The target is a nuclear transport factor 2 family protein from Rhodococcus: MPETHAINAIQPVNIVQAFYEAINQRNVDALGALIDESFADYAAVEFPSSLPYGGRLEGAQTLRKVFTGMAAGKAAVGPRAVTVEDIVCNGGRAVALLRFDWYPPHSDQPVPSGACEIWRFEDMKVVEIRAYYWDTAALVAAMS

Our starting binder is a nanobody, numbered sequentially along its chain: EVQLVESGGGLVQAGGSLRLSCVASGIDIGKYLMAWYRQPPGNERDWVATIYKDKLKYADSVKGRFTVSRDNAKNTLYLQMNSLEPEDTATYYCWDSKLYIWGQGTLVTVSS

In silico complex, binder last:
């Protein structure tokens, strides 16, 4: 029996856009649901190793806890006011071009910065996000 | 897996001292930013102190009275609280910047 309406395909760009929108809107529930639906169980994220949250995080449940914590405003350090300048997709990858204010721990003196975040997809699921920050040396220096 | 366990809370008279501990397992507290927060009864969780490498920061309300430290060999974070005031009454939590986990908290009650 044919369906009475077309099932909308989830595209990588839509997942990436929804992720950053949920972060910026502090929408914990939307972000959690997005991760539950669109991330592989083994999904990982990698942040620049020189930062206080640096290195690799593995597992959709771990990512869910960390990212919903960021959305809830629990981050003591890191990006705020993320602007998505562009998303470039090709094959199983999407690159998000970002600008943001980076806040040193418990500081009201942000460092203007940005990143390219490379999203990799397998079978329409996020399997990896790798973050390349603009000028991590400046961010580390601001933590003094 | 990864756990943070706070201890050392209790009842103390104003002007007294107390040392809190946060024992971590599954995470190397020497690598990441660690923090103490507190939640007064009926209120939101407030930041207290942060340690990252050799950098220490304190909320204005506790500066000069509280000291955060760590023992990497024991993988333990400490909060030394001196000159306690009734306004310091709260459940105290440790938190890590890598995994965003909290301990279950330890209650500190400061009587006047």
């Amino acid at each position: 029996m044919p369906e009475t309406h077309a099932i909308n395909a989830i595209q990588p760009v839509n997942i990436v856009q929804a992720f950053y929108e949920a972060i910026n809107q502090r929408n914990v529930d939307a972000l959690g649901a997005l991760i539950d639906e669109s991330f592989a169980d083994y999904a990982a994220v990698e942040f620049p190793s020189s930062l206080p949250y640096g290195g690799r995080l593995e597992g959709a449940q771990t990512l869910r806890k960390v990212f919903t914590g960021m959305a809830a405003g629990k981050a003591a350090v890191g990006p705020r006011a993320v602007t998505v300048e562009d998303i470039v997709c090709n094959g199983g990858r999407a690159v998000a071009l970002l600008r943001f204010d980076w806040y040193p721990p418990h500081s009201d003196q942000p460092v203007p910065s940005g990143a390219c975040e490379i999203w990799r997809f397998e079978d329409m699921k996020v399997v990896e996000i790798r973050a390349y920050y603009w000028d991590t040396a400046a961010l580390v220096a601001a933590m003094s | 897996e990864v756990q943070l366990v706070e201890s050392g809370g209790g009842l103390v008279q104003a002007g007294g001292s107390l040392r809190l501990s946060c024992v971590a397992s599954g995470i190397d507290i020497g690598k990441y930013l660690m923090a103490w927060y507190r939640q007064p009864p009926g209120n939101e969780r407030d930041w207290v102190a942060t340690i990252y490498k050799d950098k220490l920061k304190y909320a204005d309300s506790v500066k000069g009275r509280f000291t955060v430290s760590r023992d990497n060999a024991k993988n333990t974070l400490y909060l030394q609280m001196n000159s306690l005031e009734p306004e310091d009454t709260a459940t105290y939590y440790c938190w890590d910047s890598k995994l965003y986990i909290w301990g279950q908290g330890t209650l500190v009650t400061v009587s006047s």

Let's begin with the site. The target offers a loop from Ser50 to Gly55, a strand carrying Arg56 and Leu57, and a helical face with Val66, Gly69 and Met70. A loop bearing Pro105 and His106, and the chain's end around Met143, complete the surface.

The nanobody's CDR1 and CDR2 lie against the target's Pro52 and Pro105, its framework meets His106, and CDR3 reaches the strand and helical face. Every structure and outcome here is computed, and none has been checked by experiment. Each trial makes its swaps in the binder and is compared with the incumbent, the best design so far.

## Trial 1: Positions 52 and 98

We start with glutamate in place of Tyr52 and glycine in place of Lys98. Predicted affinity is lower. In the incumbent, Tyr52 rests on the target's Pro52 and Met143, while Lys98 lies against Leu57 and hydrogen-bonds to the backbone of Gly54 and Arg56. The variant has no reliable pose, and we cannot divide the blame.

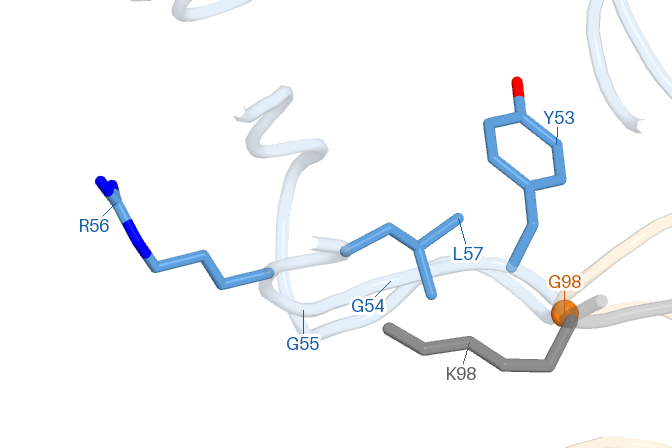
Glycine replaces Lys98 near target residues Tyr53 to Leu57, with the old side chain gray, the new residue orange and the target's residues blue. Here and below, any dashes link polar atoms that lie close in one sampled model; the text goes by what most predictions agree on, which may be fewer bonds.

## Trial 2: Position 52

Arginine in place of Tyr52, alone, brings a large predicted loss. No dependable pose emerges. A flexible, charged side chain is presumably a poor substitute for a ring against the target's nonpolar Pro52 and Met143.

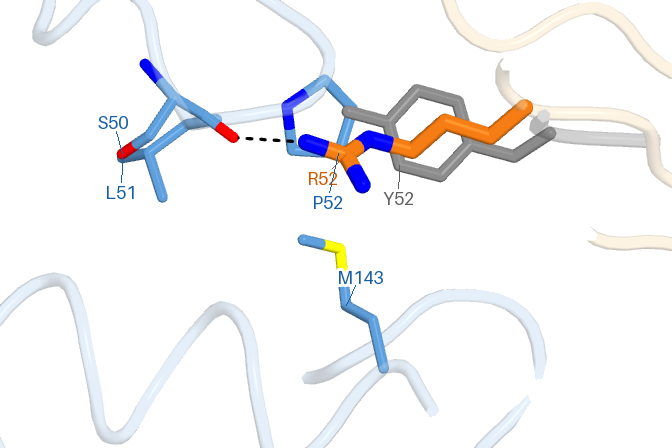
Arginine replaces Tyr52 near the target's Ser50, Leu51, Pro52 and Met143.

## Trial 3: Position 97

With threonine in place of Ser97 in CDR3, the design is far inferior by the score. The serine hydrogen-bonds to the backbone of the target's Pro52. Threonine keeps a hydroxyl, so its extra methyl may crowd the spot, though the pose is too uncertain to tell.

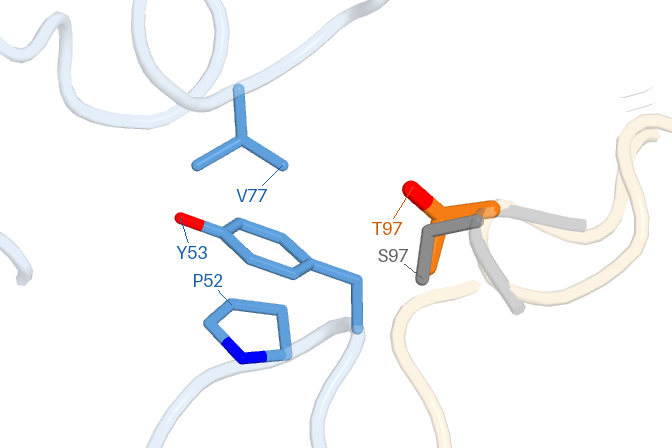
Threonine replaces Ser97 near the target's Pro52, Tyr53 and Val77.

## Trial 4: Position 32

Next is methionine in place of Tyr32 in CDR1, and predicted affinity is lower. The tyrosine only grazes the target's Pro52 and Gly54, yet the variant cannot be placed with confidence. The contacts don't explain this one.

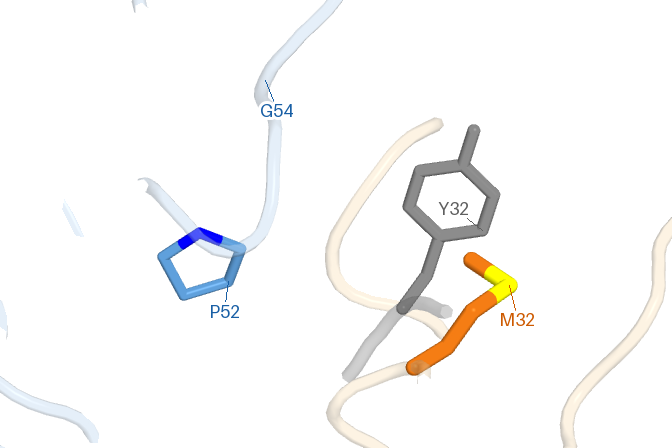
Methionine replaces Tyr32 near the target's Pro52 and Gly54.

## Trial 5: Position 97

Valine in place of Ser97 gives a large predicted loss, again without a trustworthy pose. Valine cannot make serine's bond to the target's Pro52. But it also branches next to the backbone, as threonine does, which makes shape a plausible common cause.

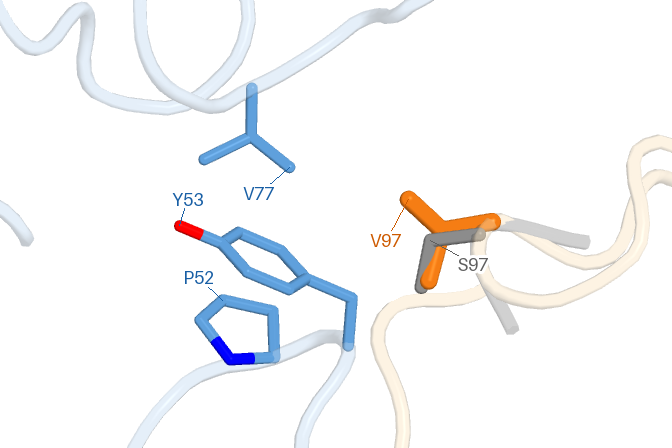
Valine replaces Ser97 near the target's Pro52, Tyr53 and Val77.

## Trial 6: Positions 52 and 99

Now take aspartate in place of Tyr52 and isoleucine in place of Leu99. The pair is far inferior by the score. Leu99 only brushes the target's Leu57, Thr62, Lys65 and Val66, and the new pose is unresolved. Charge at binder position 52 is again a suspect, but neither swap is isolated.

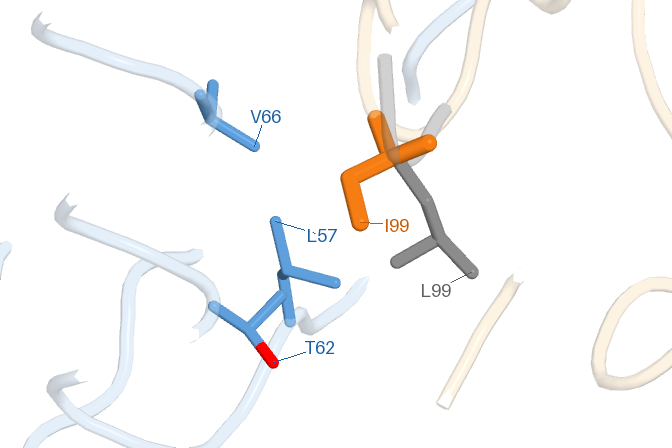
Isoleucine replaces Leu99 near the target's Leu57, Thr62 and Val66.

## Trial 7: Position 99

With tyrosine in place of Leu99, predicted affinity is higher. Where leucine made glancing contact, tyrosine settles against the target's Leu57, and its longer, broader side chain probably covers that hydrophobic spot better. Tyr99 joins the incumbent.

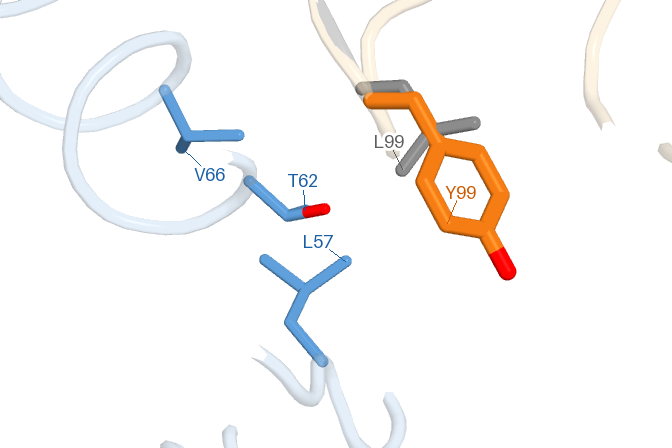
Tyrosine replaces Leu99 near the target's Leu57, Thr62 and Val66.

## Trial 8: Positions 98 and 100

Glycine in place of Lys98, together with phenylalanine in place of Tyr100, is a predicted loss. Glycine gives up the backbone bonds to the target's Gly54 and Arg56. Phenylalanine keeps Val66, Met70 and Ala75 but loses Gly69. New contacts elsewhere, including a bond from the binder's Tyr37 to the target's Lys74 backbone, evidently do not compensate. Either swap could be responsible.

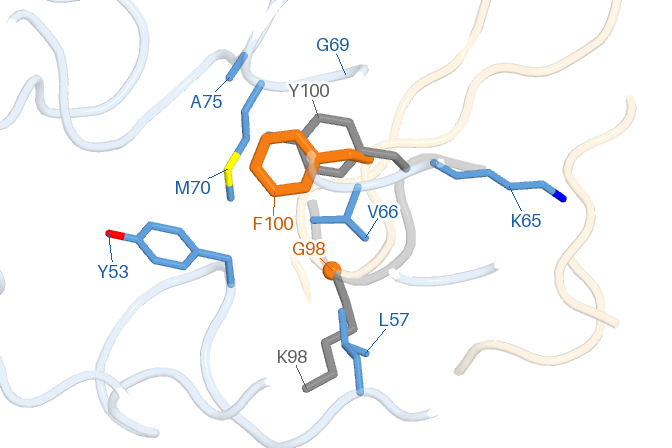
Phenylalanine replaces Tyr100 and glycine replaces Lys98, near target residues including Leu57, Val66, Gly69 and Met70.

## Trial 9: Position 55

Alanine in place of Lys55 in CDR2 leaves the score about level. The lysine lies along the target's Met143 and Ser144, whereas alanine hardly reaches Met143. That contact seems to contribute little, and the incumbent keeps its lysine.

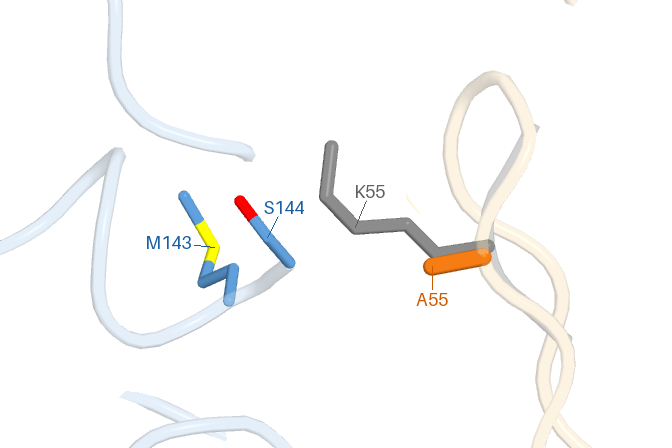
Alanine replaces Lys55 near the target's Met143 and Ser144.

## Trial 10: Positions 56 and 97

Here we have isoleucine in place of Leu56 and alanine in place of Ser97. The result is superior by the score. Neither residue at binder position 56 holds a steady contact with the target. Alanine drops the bond to the target's Pro52, just skimming it and Tyr53, and the binder's Thr50 stops packing against His106.

The contacts don't account for the gain, and neither swap can claim it alone. We do learn that the serine's bond is dispensable here, which supports crowding as the trouble with threonine and valine. Both swaps carry forward.

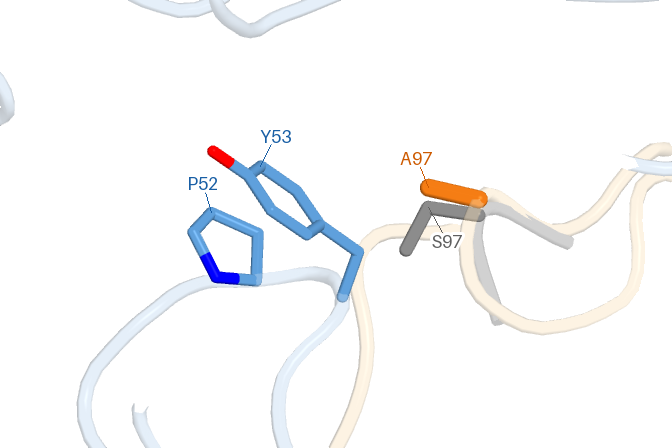
Alanine replaces Ser97 near the target's Pro52 and Tyr53.

## Trial 11: Position 52

Predicted affinity is lower with valine in place of Tyr52. The incumbent's tyrosine bonds to the backbone of the target's Ser50 and covers Pro52 and Met143; valine retains only a light touch on Pro52. Being hydrophobic is apparently not enough without reach.

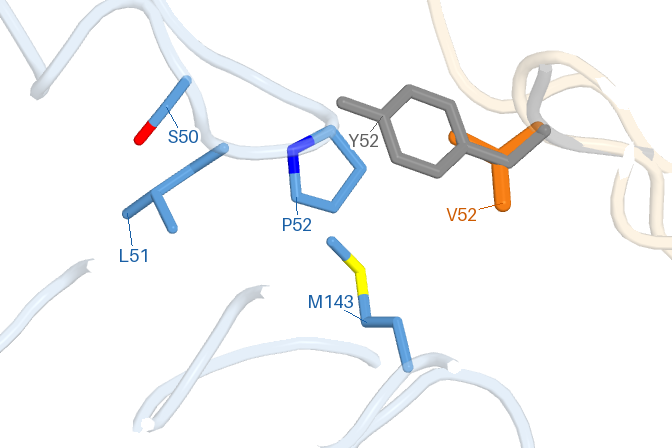
Valine replaces Tyr52 near the target's Ser50, Leu51, Pro52 and Met143.

## Trial 12: Positions 32 and 100

Phenylalanine in place of Tyr32 and asparagine in place of Tyr100 produce a large predicted loss. Position 32 remains at the fringe. Asparagine keeps the target's Ala75 but abandons Val66, Gly69 and Met70. Contacts also shift elsewhere, and the binder's Leu33 loses its backbone bond to the target's Pro52. Uncovering the nonpolar helix face is the likelier cause, though the swaps come together.

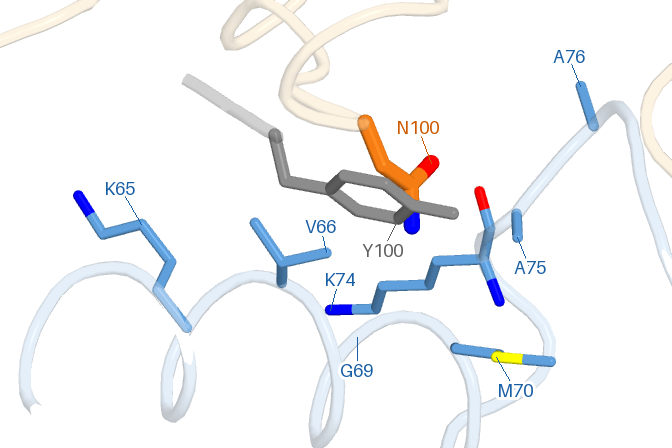
Asparagine replaces Tyr100 near target residues including Val66, Gly69, Met70 and Ala75.

## Trial 13: Positions 52 and 100

A design with leucine in place of Tyr52 and isoleucine in place of Tyr100 is inferior by the score. Leucine finds no lasting contact with the target. Isoleucine holds Val66, Met70 and Ala75 but trades Gly69 for Lys74. The emptied patch at the target's Pro52 and Met143 may matter most, but we cannot separate the effects.

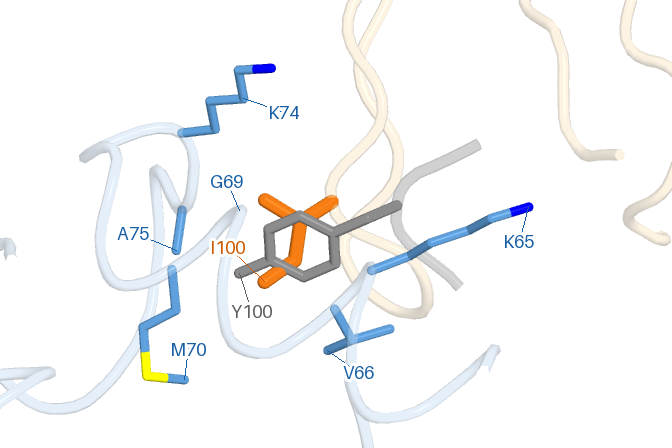
Isoleucine replaces Tyr100 near target residues including Val66, Met70, Lys74 and Ala75.

## Trial 14: Positions 97 and 100

With tyrosine in place of Ala97 and histidine in place of Tyr100, predicted affinity is much lower. Tyr97 reaches the target's Ala76 and bonds to His106, away from alanine's neighbors Pro52 and Tyr53. Of Tyr100's partners, histidine keeps only Val66. Bulk at 97, reduced packing at 100, or both could outweigh the new bond.

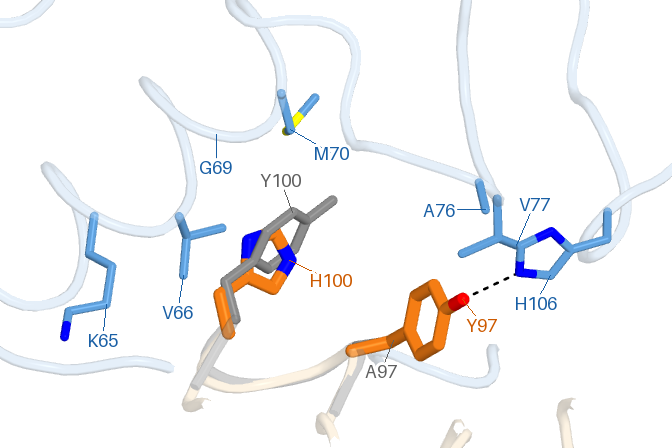
Histidine replaces Tyr100 and tyrosine replaces Ala97, near target residues including Val66, Met70, Ala76 and His106.

## Trial 15: Position 52

Tryptophan in place of Tyr52 delivers a predicted gain. It gives up the bond to the target's Ser50, keeps Pro52 and Met143, and extends to Val140. Meanwhile the binder's Thr50 comes against Pro105, and its Trp47 loses a bond to His106. Wider aromatic coverage seems worth more than those bonds, and Trp52 enters the incumbent.

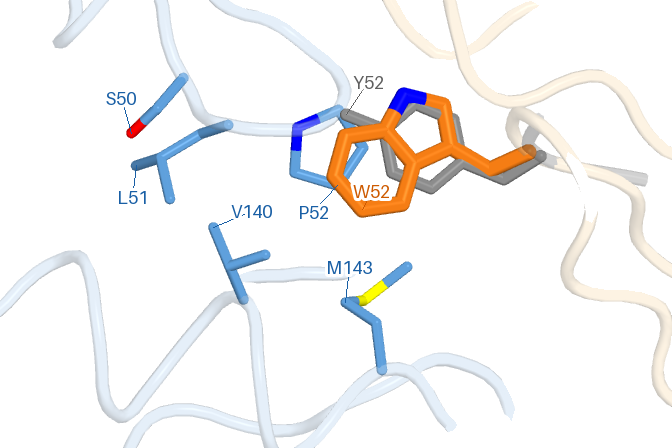
Tryptophan replaces Tyr52 near the target's Ser50, Leu51, Pro52, Val140 and Met143.

## Trial 16: Position 33

Tryptophan in place of Leu33 in CDR1 is far inferior by the score. It preserves the backbone bond to the target's Pro52 and the packing on Pro52 and Pro105, exchanging Val77 for Ala76. But look at the binder's other residues: although Trp47 regains its bond to His106, Tyr37, Thr50 and Lys57 all lose contacts with Pro105 or His106. The larger ring probably disturbs the fit against that loop.

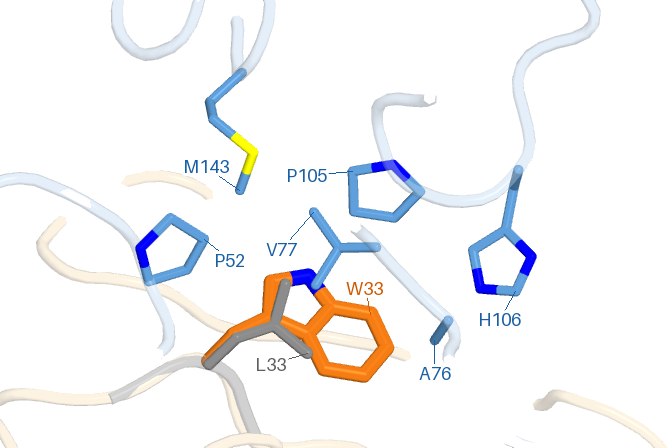
Tryptophan replaces Leu33 near target residues including Pro52, Ala76, Val77, Pro105 and His106.

## What the target asks for

The best design overall comes from trial 15 and carries Trp52, Ile56, Ala97 and Tyr99. Its modelled interface is confident, and its predicted affinity is much higher than at the start.

Here is its sequence: EVQLVESGGGLVQAGGSLRLSCVASGIDIGKYLMAWYRQPPGNERDWVATIWKDKIKYADSVKGRFTVSRDNAKNTLYLQMNSLEPEDTATYYCWDAKYYIWGQGTLVTVSS

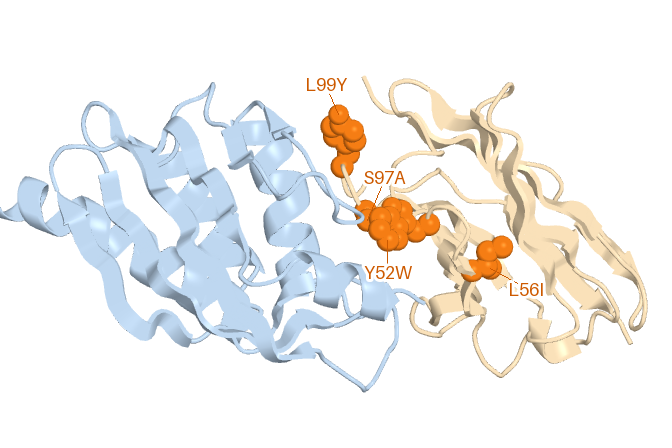
The final complex shows the target in pale blue and the binder in pale orange, with side chains that differ from the start as orange spheres.

The predictions favor aromatic rings on the target's nonpolar patches: the binder's Trp52 over Pro52, Val140 and Met143, its Tyr99 against Leu57 and Thr62, and its Tyr100 across Val66, Gly69 and Met70. They also favor keeping Lys98, which bonds to the target's Gly54 and Arg56 backbone, although positions 98 and 100 never change alone. The binder's Tyr37, Trp47, Thr50 and Lys57 hold the target's Pro105 and His106, while its Lys55 appears dispensable.

Bulk does not help everywhere. The predictions favor a small, unbranched residue at binder position 97, leucine over tryptophan at 33, and tyrosine over methionine at 32. They argue against charged or aliphatic side chains at 52 and, more tentatively, against smaller polar ones at 100.